Nanobody substitutions against a plant Myb-family domain

Target, a Myb family transcription factor from Brassicaceae (possibly one domain of it): MRGRIVRSYTRSKVPHWRWTDDLNLLFIQVVELLGGERRATPKVILDFMDVKNLPISHVKSHLQMYRNKKKEESRKERRMMREMSRRQSQQYIQIYERYNWILVRR

Starting binder, a nanobody, numbered sequentially along the chain shown: EVQLLESGGGLVQAGDSLRLSCAASGRTSRIRFLGWFRQAPGKEREFVAAIHVPNGSIYYADSVKGRFTISRDNAKNTVYLQMNSLKPEDTAIYYCAAIKSFPSYSGSGYELIVYWGQGTQVTVSS

A model of the two together, with the target as the first chain:
């Protein structure tokens, strides 16, 4: 069966700046070198990146977006861990109920 | 490639001062930053201070601002960390670091390579 590859979406790269994959990797490397997104400041990030013609306003925006992304990843991870714990509890309940008839026959 | 040798660590009392030295040798051209990181037991390595070699700009972590001073002797290719008003929280292995940049594989940016010294222990007793 033939599939159709639809170029159905064009998504802006990171807002208002041409953040290539390489520039984003450099940004992440610098942020983590400086102690993470909560400790790194836009001016220090800009200076460590040392990229010509990169305005500090673009670094400020990118850092805020990176902070939001990290926050959302943490929320998703916590939700996943709660769901895994719930599933494990359901498995124990199902196992216990399956074999509970043995105890009643005593 | 770049070789870094730290010295000056030791055991001191809270409130004391220490001065760390780091001599850089080997392929020292194109170093963008020279600086210091530290790693306390059970913690991740953290940034302390750095000098941007081309323009001389100086950067400090908030935890050390006002207490630590980084300086460089260009003639000797040596960077120093003067640590005043030391606290037990400053106890760590201190690493000298040289940061070079290299063009990225795609050519649209670059990436940083960090070269580390072996480290020098600083212990601050209360």
């Amino acid at each position: 069966m033939r599939g159709r590859i639809v170029r159905s979406y064009t998504r802006s790269k990171v807002p208002h700046w041409r953040w290539t994959d390489d520039l984003n990797l450099l940004f992440i490397q610098v942020v983590e070198l400086l102690g993470g997104e909560r400790r790194a400041t836009p001016k220090v990030i800009l200076d460590f990146m040392d990229v010509k013609n990169l305005p500090i306003s673009h670094v400020k925006s990118h850092l805020q977006m990176y902070r939001n992304k990290k926050k959302e990843e943490s929320r998703k991870e916590r939700r996943m861990m709660r769901e895994m714990s719930r599933r494990q509890s359901q498995q124990y309940i199902q196992i216990y109920e399956r074999y509970n008839w043995i105890l009643v026959r005593r | 490639e770049v070789q870094l040798l730290e010295s000056g660590g030791g055991l001191v009392q809270a409130g004391d001062s220490l001065r760390l030295s780091c001599a850089a040798s080997g392929r020292t051209s194109r170093i963008r930053f020279l600086g210091w990181f530290r790693q306390a037991p059970g913690k991740e390595r953290e940034f302390v201070a750095a000098i941007h070699v081309p323009n001389g700009s100086i950067y400090y972590a908030d935890s050390v601002k006002g207490r630590f001073t980084i300086s460089r002797d260009n003639a000797k290719n040596t960077v120093y960390l003067q640590m005043n008003s030391l606290k037990p929280e400053d106890t760590a292995i201190y690493y000298c670091a040289a940061i070079k940049s290299f063009p990225s594989y795609s050519g649209s940016g670059y990436e940083l390579i960090v070269y580390w010294g072996q480290g020098t222990q600083v212990t601050v007793s209360s």

The structures and binding outcomes described here are all computed estimates, and only experiments could confirm them.

1. What happens when serine takes the place of Phe33 and tyrosine the place of Ser106? Phe33, in the binder's first binding loop (CDR1), rests against target Phe48. Ser106, in the third loop (CDR3), hydrogen-bonds to target Asp22.
Result. The calculation finds essentially no change, and the best design so far stays as it was. Ser33 still meets Phe48, but Tyr106 makes no lasting contact and the binder shifts. Binder Ala50, His52 and Asn55 gain contacts with target Phe48 and Asp47, which may offset the lost hydrogen bonds to Asp22.

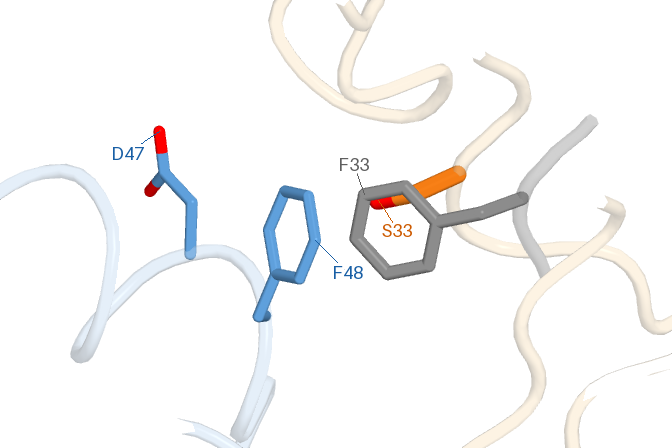
Serine in place of Phe33, with the old side chain gray, the new one orange, and target Asp47 and Phe48 blue. In every panel, a dashed line is a polar contact in that particular model; the text counts only contacts that most of the models share.

2. Can a larger ring at one position and a less polar one at another help? The substitutions are tryptophan in place of Tyr59 (CDR2) and phenylalanine in place of Tyr110 (CDR3). Tyr59 lies against target Val44, Asp47 and Phe48 and hydrogen-bonds to Asp47. Tyr110 has only marginal contact with the target.
Result. This candidate is predicted to bind worse and is set aside. Trp59 keeps its hydrogen bond to Asp47 but loses Val44, while Phe110 settles on target Leu26 and Val51. Binder Leu112 also loses its packing against Gln29. These mixed changes explain the outcome only in part.

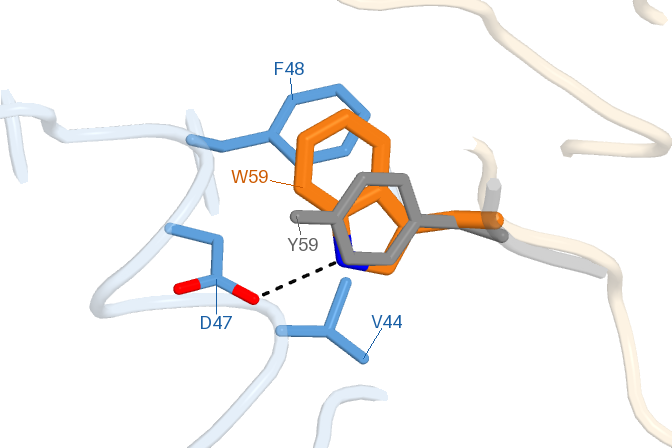
Tryptophan in place of Tyr59, with target Val44, Asp47 and Phe48.

3. What do a small polar side chain and a long positive one do side by side in CDR3? Serine replaces Gly109, and arginine replaces Tyr110. Both original residues touch the target only lightly, Gly109 at Asp22 and Tyr110 around Leu26, Met49 and Asp50.
Result. The pair is predicted to strengthen binding, and both substitutions are carried forward. The Ser109 side chain hydrogen-bonds to the backbone of target Asp22, and Arg110 forms a salt bridge with Asp50 while covering Leu26 and Val51. A positive charge plausibly suits acidic Asp50, though the pair does not show how much each substitution contributes.

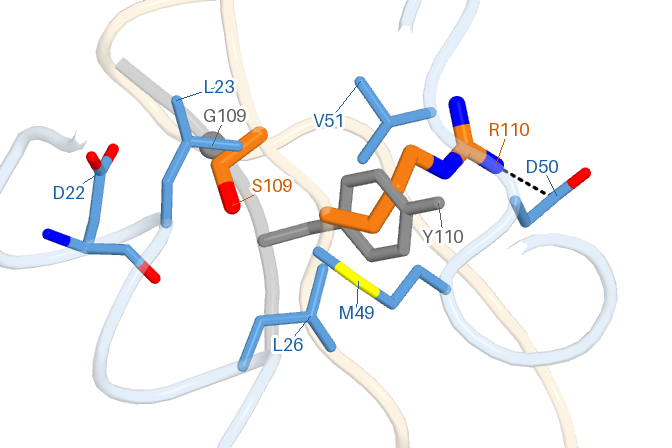
Arginine in place of Tyr110 and serine in place of Gly109, with target Asp22, Leu23, Leu26, Met49, Asp50 and Val51.

4. How does the loop respond to threonine in place of Ser104 and aspartate in place of Ser106? Both serines, in CDR3, hydrogen-bond to target Asp22.
Result. This candidate scores level with the best design so far, which is kept. Thr104 has only slight contact with Asp22, and Asp106 brings a second negative charge close to it. Like charges should repel, so the contacts do not explain why the prediction holds steady.

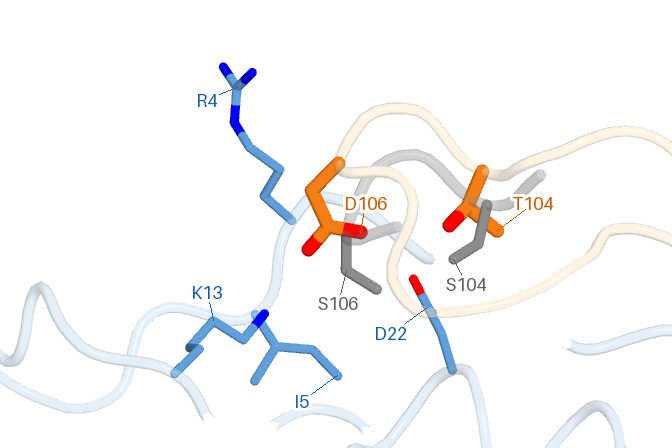
Aspartate in place of Ser106 and threonine in place of Ser104, the old binder laid onto the new pose, with target Arg4, Ile5, Lys13 and Asp22.

5. Would a positive charge be useful near target Asp47? Arginine replaces Tyr59, which packs on Val44, Asp47 and Phe48, and leucine replaces Ser109, which hydrogen-bonds to Asp22's backbone.
Result. The calculation disfavors the pair, and neither substitution is kept. Arg59 does form a salt bridge with Asp47, but it no longer covers Val44 or Phe48. Leu109 still touches Asp22. The binder shifts, and Ser101, Ser104 and Ser106 lose their hydrogen bonds to target acids. One likely reason is that leucine's side chain cannot replace serine's hydrogen bond.

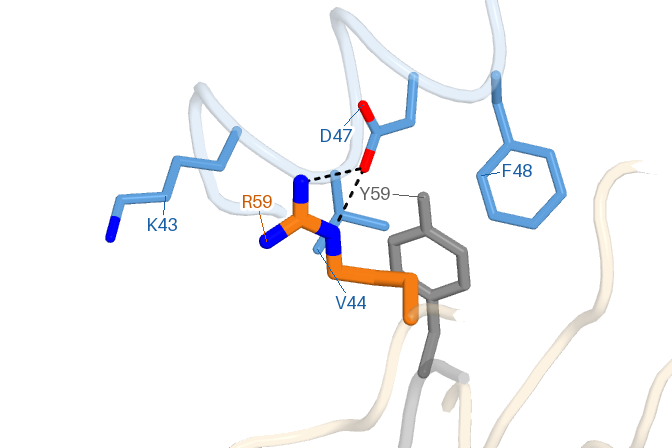
Arginine in place of Tyr59, with target Lys43, Val44, Asp47 and Phe48.

6. What if position 59 becomes tryptophan again, now with aspartate in place of Ser109? Tyr59 still spans target Val44, Asp47 and Phe48, and Ser109 still bonds to Asp22's backbone and touches Leu23.
Result. This is a much poorer predicted binder, and the best design so far stands. Trp59 retains all of Tyr59's listed contacts, but Asp109 only grazes target Leu26. The binder shifts, costing Ile99 its contact with Phe48 and Ser101 its hydrogen bond to Asp50. Repulsion between Asp109 and the target's acids may contribute, though the substitutions are not separated.

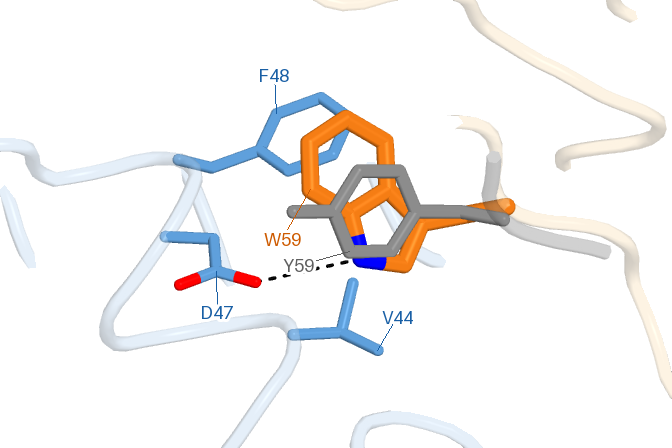
Tryptophan in place of Tyr59, with target Val44, Asp47 and Phe48.

7. How much rests on Arg32 and Ser109? Glycine replaces Arg32, the CDR1 residue in a salt bridge with target Asp50, and valine replaces Ser109, which is bonded to Asp22's backbone.
Result. The candidate scores below the best design so far and is dropped. Gly32 makes no lasting contact. Val109 still lies on Asp22 and Leu23, but without the hydrogen bond. Ser101 and Ser104 lose hydrogen bonds too, while Leu112 gains contact with Gln29. Losing polar partners for the target's acids is a plausible cause, but the pair does not show which loss matters.

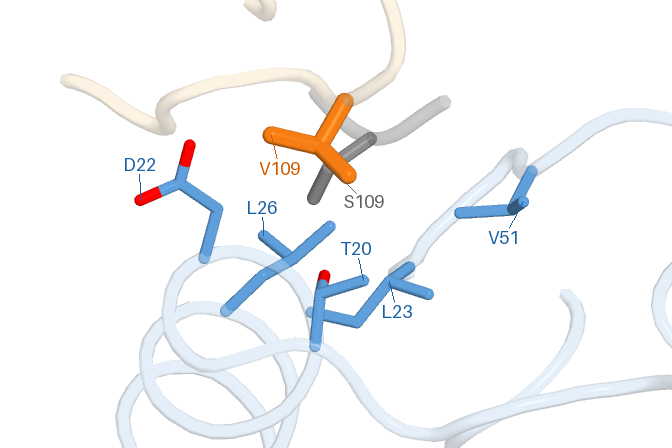
Valine in place of Ser109, with target Thr20, Asp22, Leu23, Leu26 and Val51.

8. Could more positive charge in CDR3 help? Arginine replaces Ser101, which hydrogen-bonds to target Asp50, and lysine replaces Val114, which sits at the edge of Leu33.
Result. Predicted binding is much weaker, and the best design so far is unchanged. Arg101 lies on Leu26 instead of engaging Asp50, and Lys114 still only brushes Leu33. The binder shifts, and Arg110 gains a salt bridge with Asp22 while Ser104 and Ser106 lose their hydrogen bonds there. A charged lysine is probably a poor match for nonpolar Leu33, but its share of the loss is unknown.

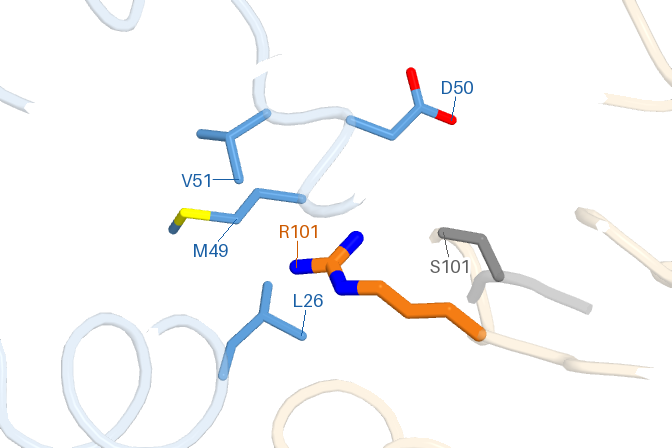
Arginine in place of Ser101, with target Leu26, Met49, Asp50 and Val51.

9. Does a ring that can hydrogen-bond suit position 33? Histidine replaces Phe33, which packs on target Asp47 and Phe48, and isoleucine replaces Ser109, with its hydrogen bond to Asp22's backbone.
Result. The pair is strongly disfavored by the calculation and is not kept. His33 adds a hydrogen bond to Asp47 and still touches Phe48. Ile109 rests on Asp22 without a hydrogen bond, and Ser101 and Ser104 lose theirs. A nonpolar side chain beside an acid is a likely drawback, though the drop belongs to the pair.

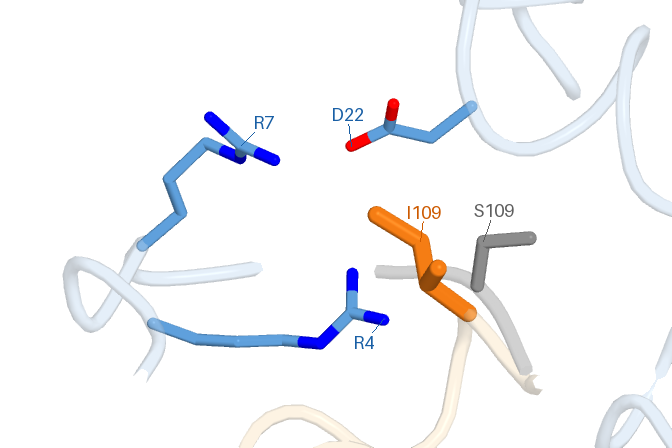
Isoleucine in place of Ser109, the old binder laid onto the new pose, with target Arg4, Arg7 and Asp22.

10. Can Arg32 be trimmed while Leu112 changes shape? Alanine replaces Arg32, removing its salt bridge with target Asp50. Isoleucine replaces Leu112, which packs on Leu26 and whose backbone hydrogen-bonds to Gln29.
Result. There is no clear predicted difference, so the best design so far is retained. Ala32 makes no lasting contact, and Ile112 packs on Leu26 and Gln29. Ser101 loses its hydrogen bond to Asp50. Arg110 keeps its salt bridge there, which may cushion the loss of Arg32's charge.

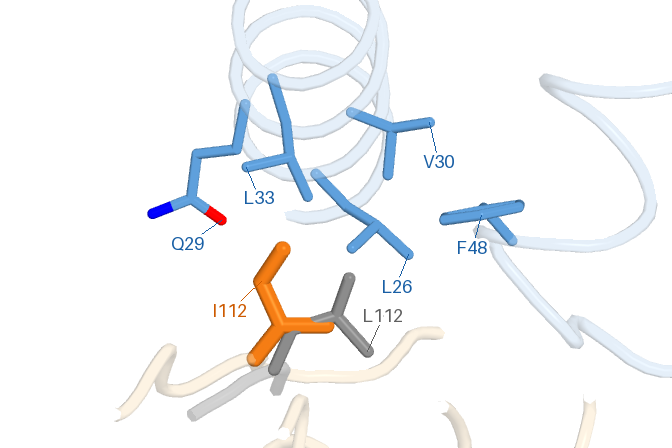
Isoleucine in place of Leu112, with target Leu26, Gln29, Val30, Leu33 and Phe48.

11. What if two CDR3 serines lose their hydroxyl groups? Valine replaces Ser101, which hydrogen-bonds to target Asp50, and glycine replaces Ser108, which lies loosely near Thr20, Asp22, Leu23 and Val51.
Result. The candidate scores far below the best design so far, which remains in place. Val101 only skims Phe48 and Met49, and Gly108 has no lasting contact. Arg110 gains a hydrogen bond to Asp50's backbone, but Ser104 and Ser109 lose theirs to Asp22. Valine's side chain cannot hydrogen-bond to Asp50, which may be part of the reason.

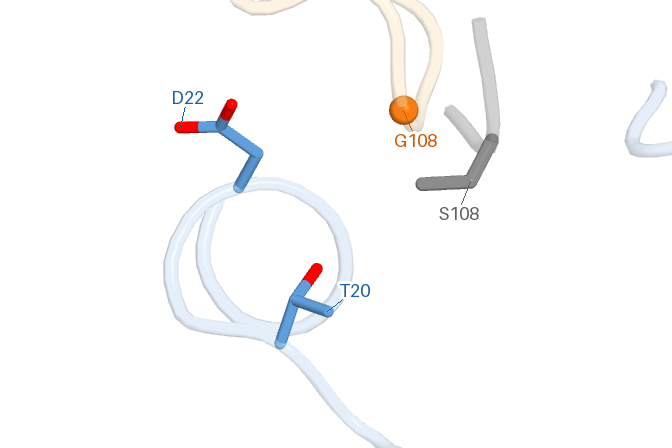
Glycine in place of Ser108, with target Thr20 and Asp22.

12. How does histidine at position 33 fare with glycine in place of Ser108? Phe33 touches target Asp47 and Phe48, and Ser108 makes only loose contacts.
Result. This candidate is a poorer predicted binder and goes no further. His33 meets Phe48 but not Asp47, Gly108 merely skirts Leu23 and Val51, and Ser104 loses its hydrogen bond to Asp22. Fewer polar links to the acids may matter, but the contacts do not settle the cause.

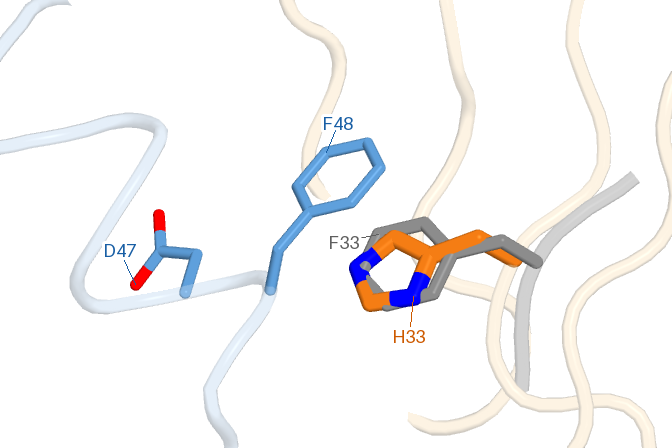
Histidine in place of Phe33, with target Asp47 and Phe48.

13. Can a positive charge at position 108 make up for a bare position 101? Glycine replaces Ser101, the partner of target Asp50, and arginine replaces Ser108, at the loose edge near Asp22.
Result. The pair is predicted to weaken binding, and the best design so far carries on. Neither Gly101 nor Arg108 makes a lasting contact. Ser104, Ser106 and Ser109 all lose their hydrogen bonds to Asp22, although Leu112 gains contact with Gln29. Glycine has no side chain to offer Asp50, a likely but unisolated factor.

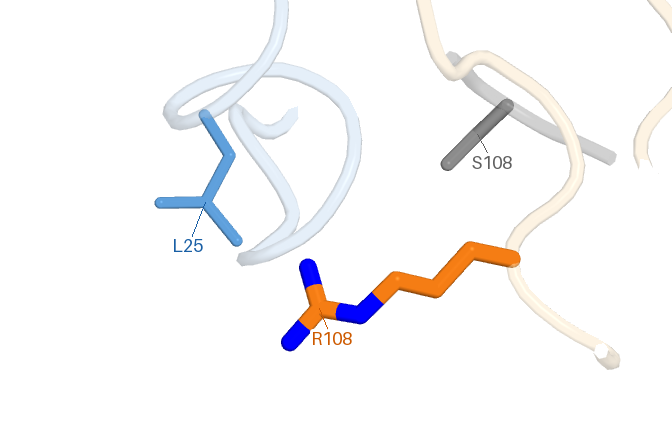
Arginine in place of Ser108, the old binder laid onto the new pose, with target Leu25.

14. What does a rigid residue do in CDR3? Proline replaces Ile99, which packs on target Phe48, and glycine replaces Ser108, with its loose contacts.
Result. The score is about the same, and the best design so far is kept. Pro99 touches Gln29 and Leu33 rather than Phe48, while Gly108 has no lasting contact. The binder adopts a different placement, so these contacts cannot explain the even result.

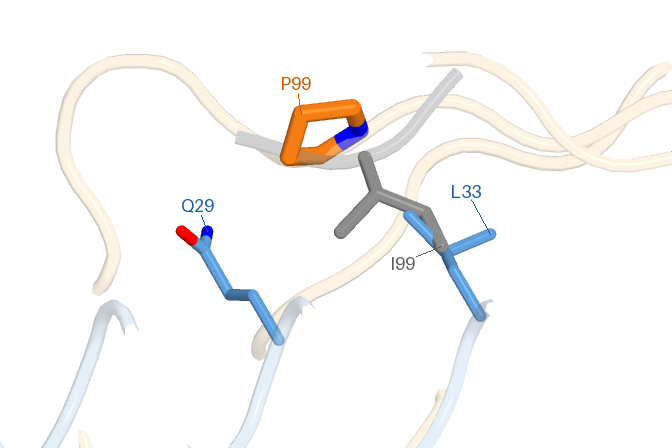
Proline in place of Ile99, the old binder laid onto the new pose, with target Gln29 and Leu33.

15. Can nonpolar bulk stand in for charge? Leucine replaces Arg110, which makes a salt bridge with target Asp50 and covers Leu26 and Val51. Phenylalanine replaces Leu112, which packs on Leu26.
Result. Predicted binding is far worse, and neither substitution is retained. Leu110 reaches only Leu26, whereas Phe112 spreads over Leu26, Gln29, Val30 and Leu33. The binder shifts, and Ser104 and Ser109 lose their hydrogen bonds to Asp22. Losing the positive charge opposite Asp50 is a likely contributor, even with the added nonpolar contact.

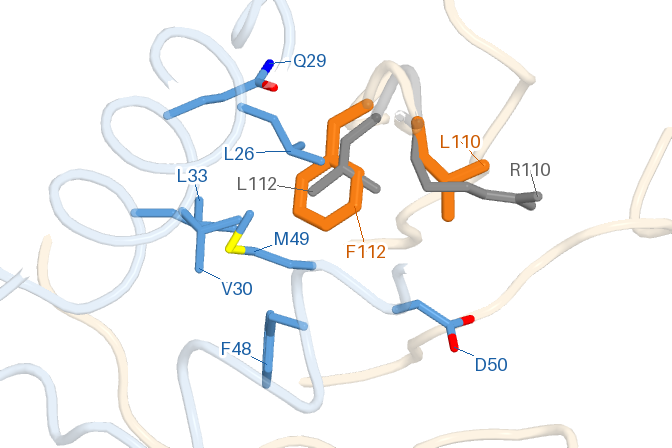
Phenylalanine in place of Leu112 and leucine in place of Arg110, with target Leu26, Gln29, Val30, Leu33, Phe48, Met49 and Asp50.

16. What if the charge at 110 stays but the side chain changes? Lysine replaces Arg110, the salt-bridge partner of target Asp50, and valine replaces Phe33, which packs on Asp47 and Phe48.
Result. The candidate is predicted to bind about equally well, and the best design so far is unchanged. Lys110 keeps the salt bridge and hydrogen-bonds to Asp50's backbone, but leaves Leu26 and Val51. Val33 still touches Phe48. The retained positive charge probably helps to hold the prediction level.

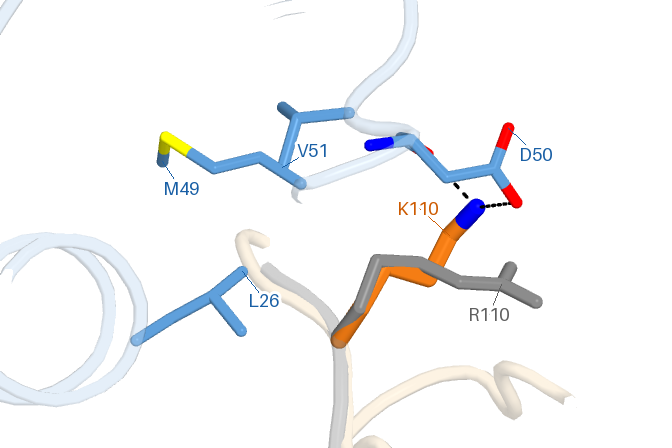
Lysine in place of Arg110, with target Leu26, Met49, Asp50 and Val51.

17. Is an aromatic ring essential at position 59? Leucine replaces Tyr59, which hydrogen-bonds to target Asp47 and packs on Val44 and Phe48, and glutamate replaces Ser108, near Asp22.
Result. The calculation shows no clear change, so the best design so far stays. Leu59 still packs on Asp47 and Phe48, and Glu108 makes only fleeting contacts. Arg110 loses its salt bridge with Asp50, while His52 gains a hydrogen bond there. That exchange may partly balance, but the contacts do not fully explain the result.

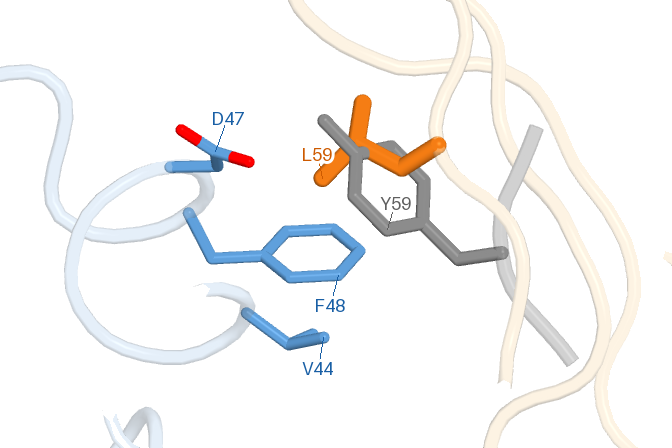
Leucine in place of Tyr59, with target Val44, Asp47 and Phe48.

18. What happens when histidine at 33 is paired with a change in CDR2? Histidine replaces Phe33, which packs on target Asp47 and Phe48, and asparagine replaces His52, which makes no lasting contact.
Result. This candidate is predicted to bind better, and both substitutions are carried forward. His33 and Asn52 each hydrogen-bond to Asp47, His33 still touches Phe48, and Ala50 now does too. Tyr59 leaves Phe48, and Ser104 loses its hydrogen bond to Asp22. Two polar side chains plausibly suit acidic Asp47, but their contributions are not separated.

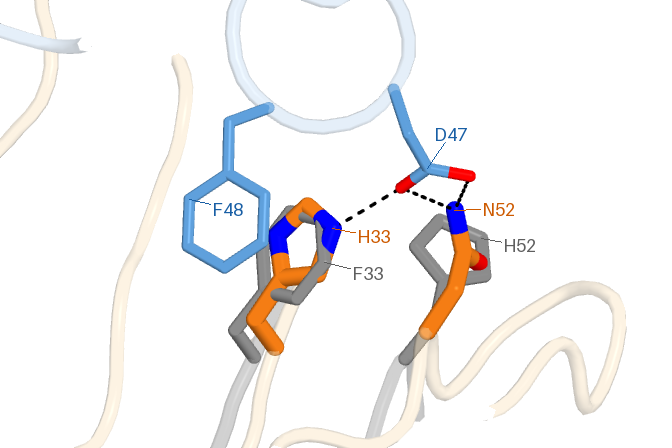
Histidine in place of Phe33 and asparagine in place of His52, with target Asp47 and Phe48.

The overall best design is this last candidate. It carries His33, Asn52, Ser109 and Arg110, and is predicted to bind far better than the starting nanobody.

Final binder: EVQLLESGGGLVQAGDSLRLSCAASGRTSRIRHLGWFRQAPGKEREFVAAINVPNGSIYYADSVKGRFTISRDNAKNTVYLQMNSLKPEDTAIYYCAAIKSFPSYSGSSRELIVYWGQGTQVTVSS

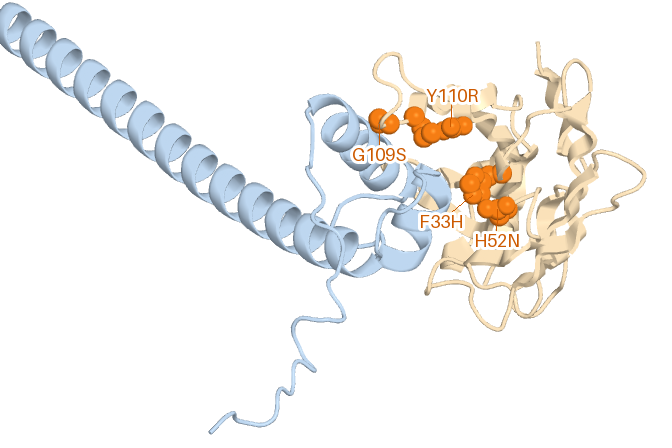
The whole final complex, with the target pale blue, the binder pale orange, and the side chains that differ from the start shown as orange spheres.

What does this target want from a binder? The predictions favor polar or positive side chains facing its acids, Asp22, Asp47 and Asp50, with nonpolar ones over Leu26, Leu33 and Phe48.

Opposite Asp50, position 110 appears to want a positive charge. Arginine arrives in a favored pair and lysine holds level, while leucine appears in a pair that falls sharply. Arg32 adds charge there but may be less critical, since alanine at 32 appears in a pair that holds steady. Serine is the safest choice at 101, because arginine, valine and glycine all occur in losing pairs.

Opposite Asp22, serine is favored at 109. Leucine, valine, isoleucine and aspartate all appear in weaker pairs. Positions 104 and 106 look more tolerant, and 108 gives no clear preference.

Near Asp47, histidine at 33 and asparagine at 52 are favored together. Histidine at 33 also occurs in two losing pairs, so it is no guarantee by itself. Tyrosine remains a sound choice at 59: tryptophan and arginine appear only in losing pairs, though leucine holds level in one.

For nonpolar contact, leucine or isoleucine suits 112. Phenylalanine there, and lysine at 114, occur only in pairs that fall sharply, so both call for caution. Framework residues Phe37, Phe47 and Trp116 also cover nonpolar target residues, and Glu46 pairs with target Arg39, but none of these four is varied here.

Above all, the predictions advise against giving up the polar contacts at 101 and 109 or the positive charge at 110. Because every candidate changes two residues at once, each of these lessons remains an inference.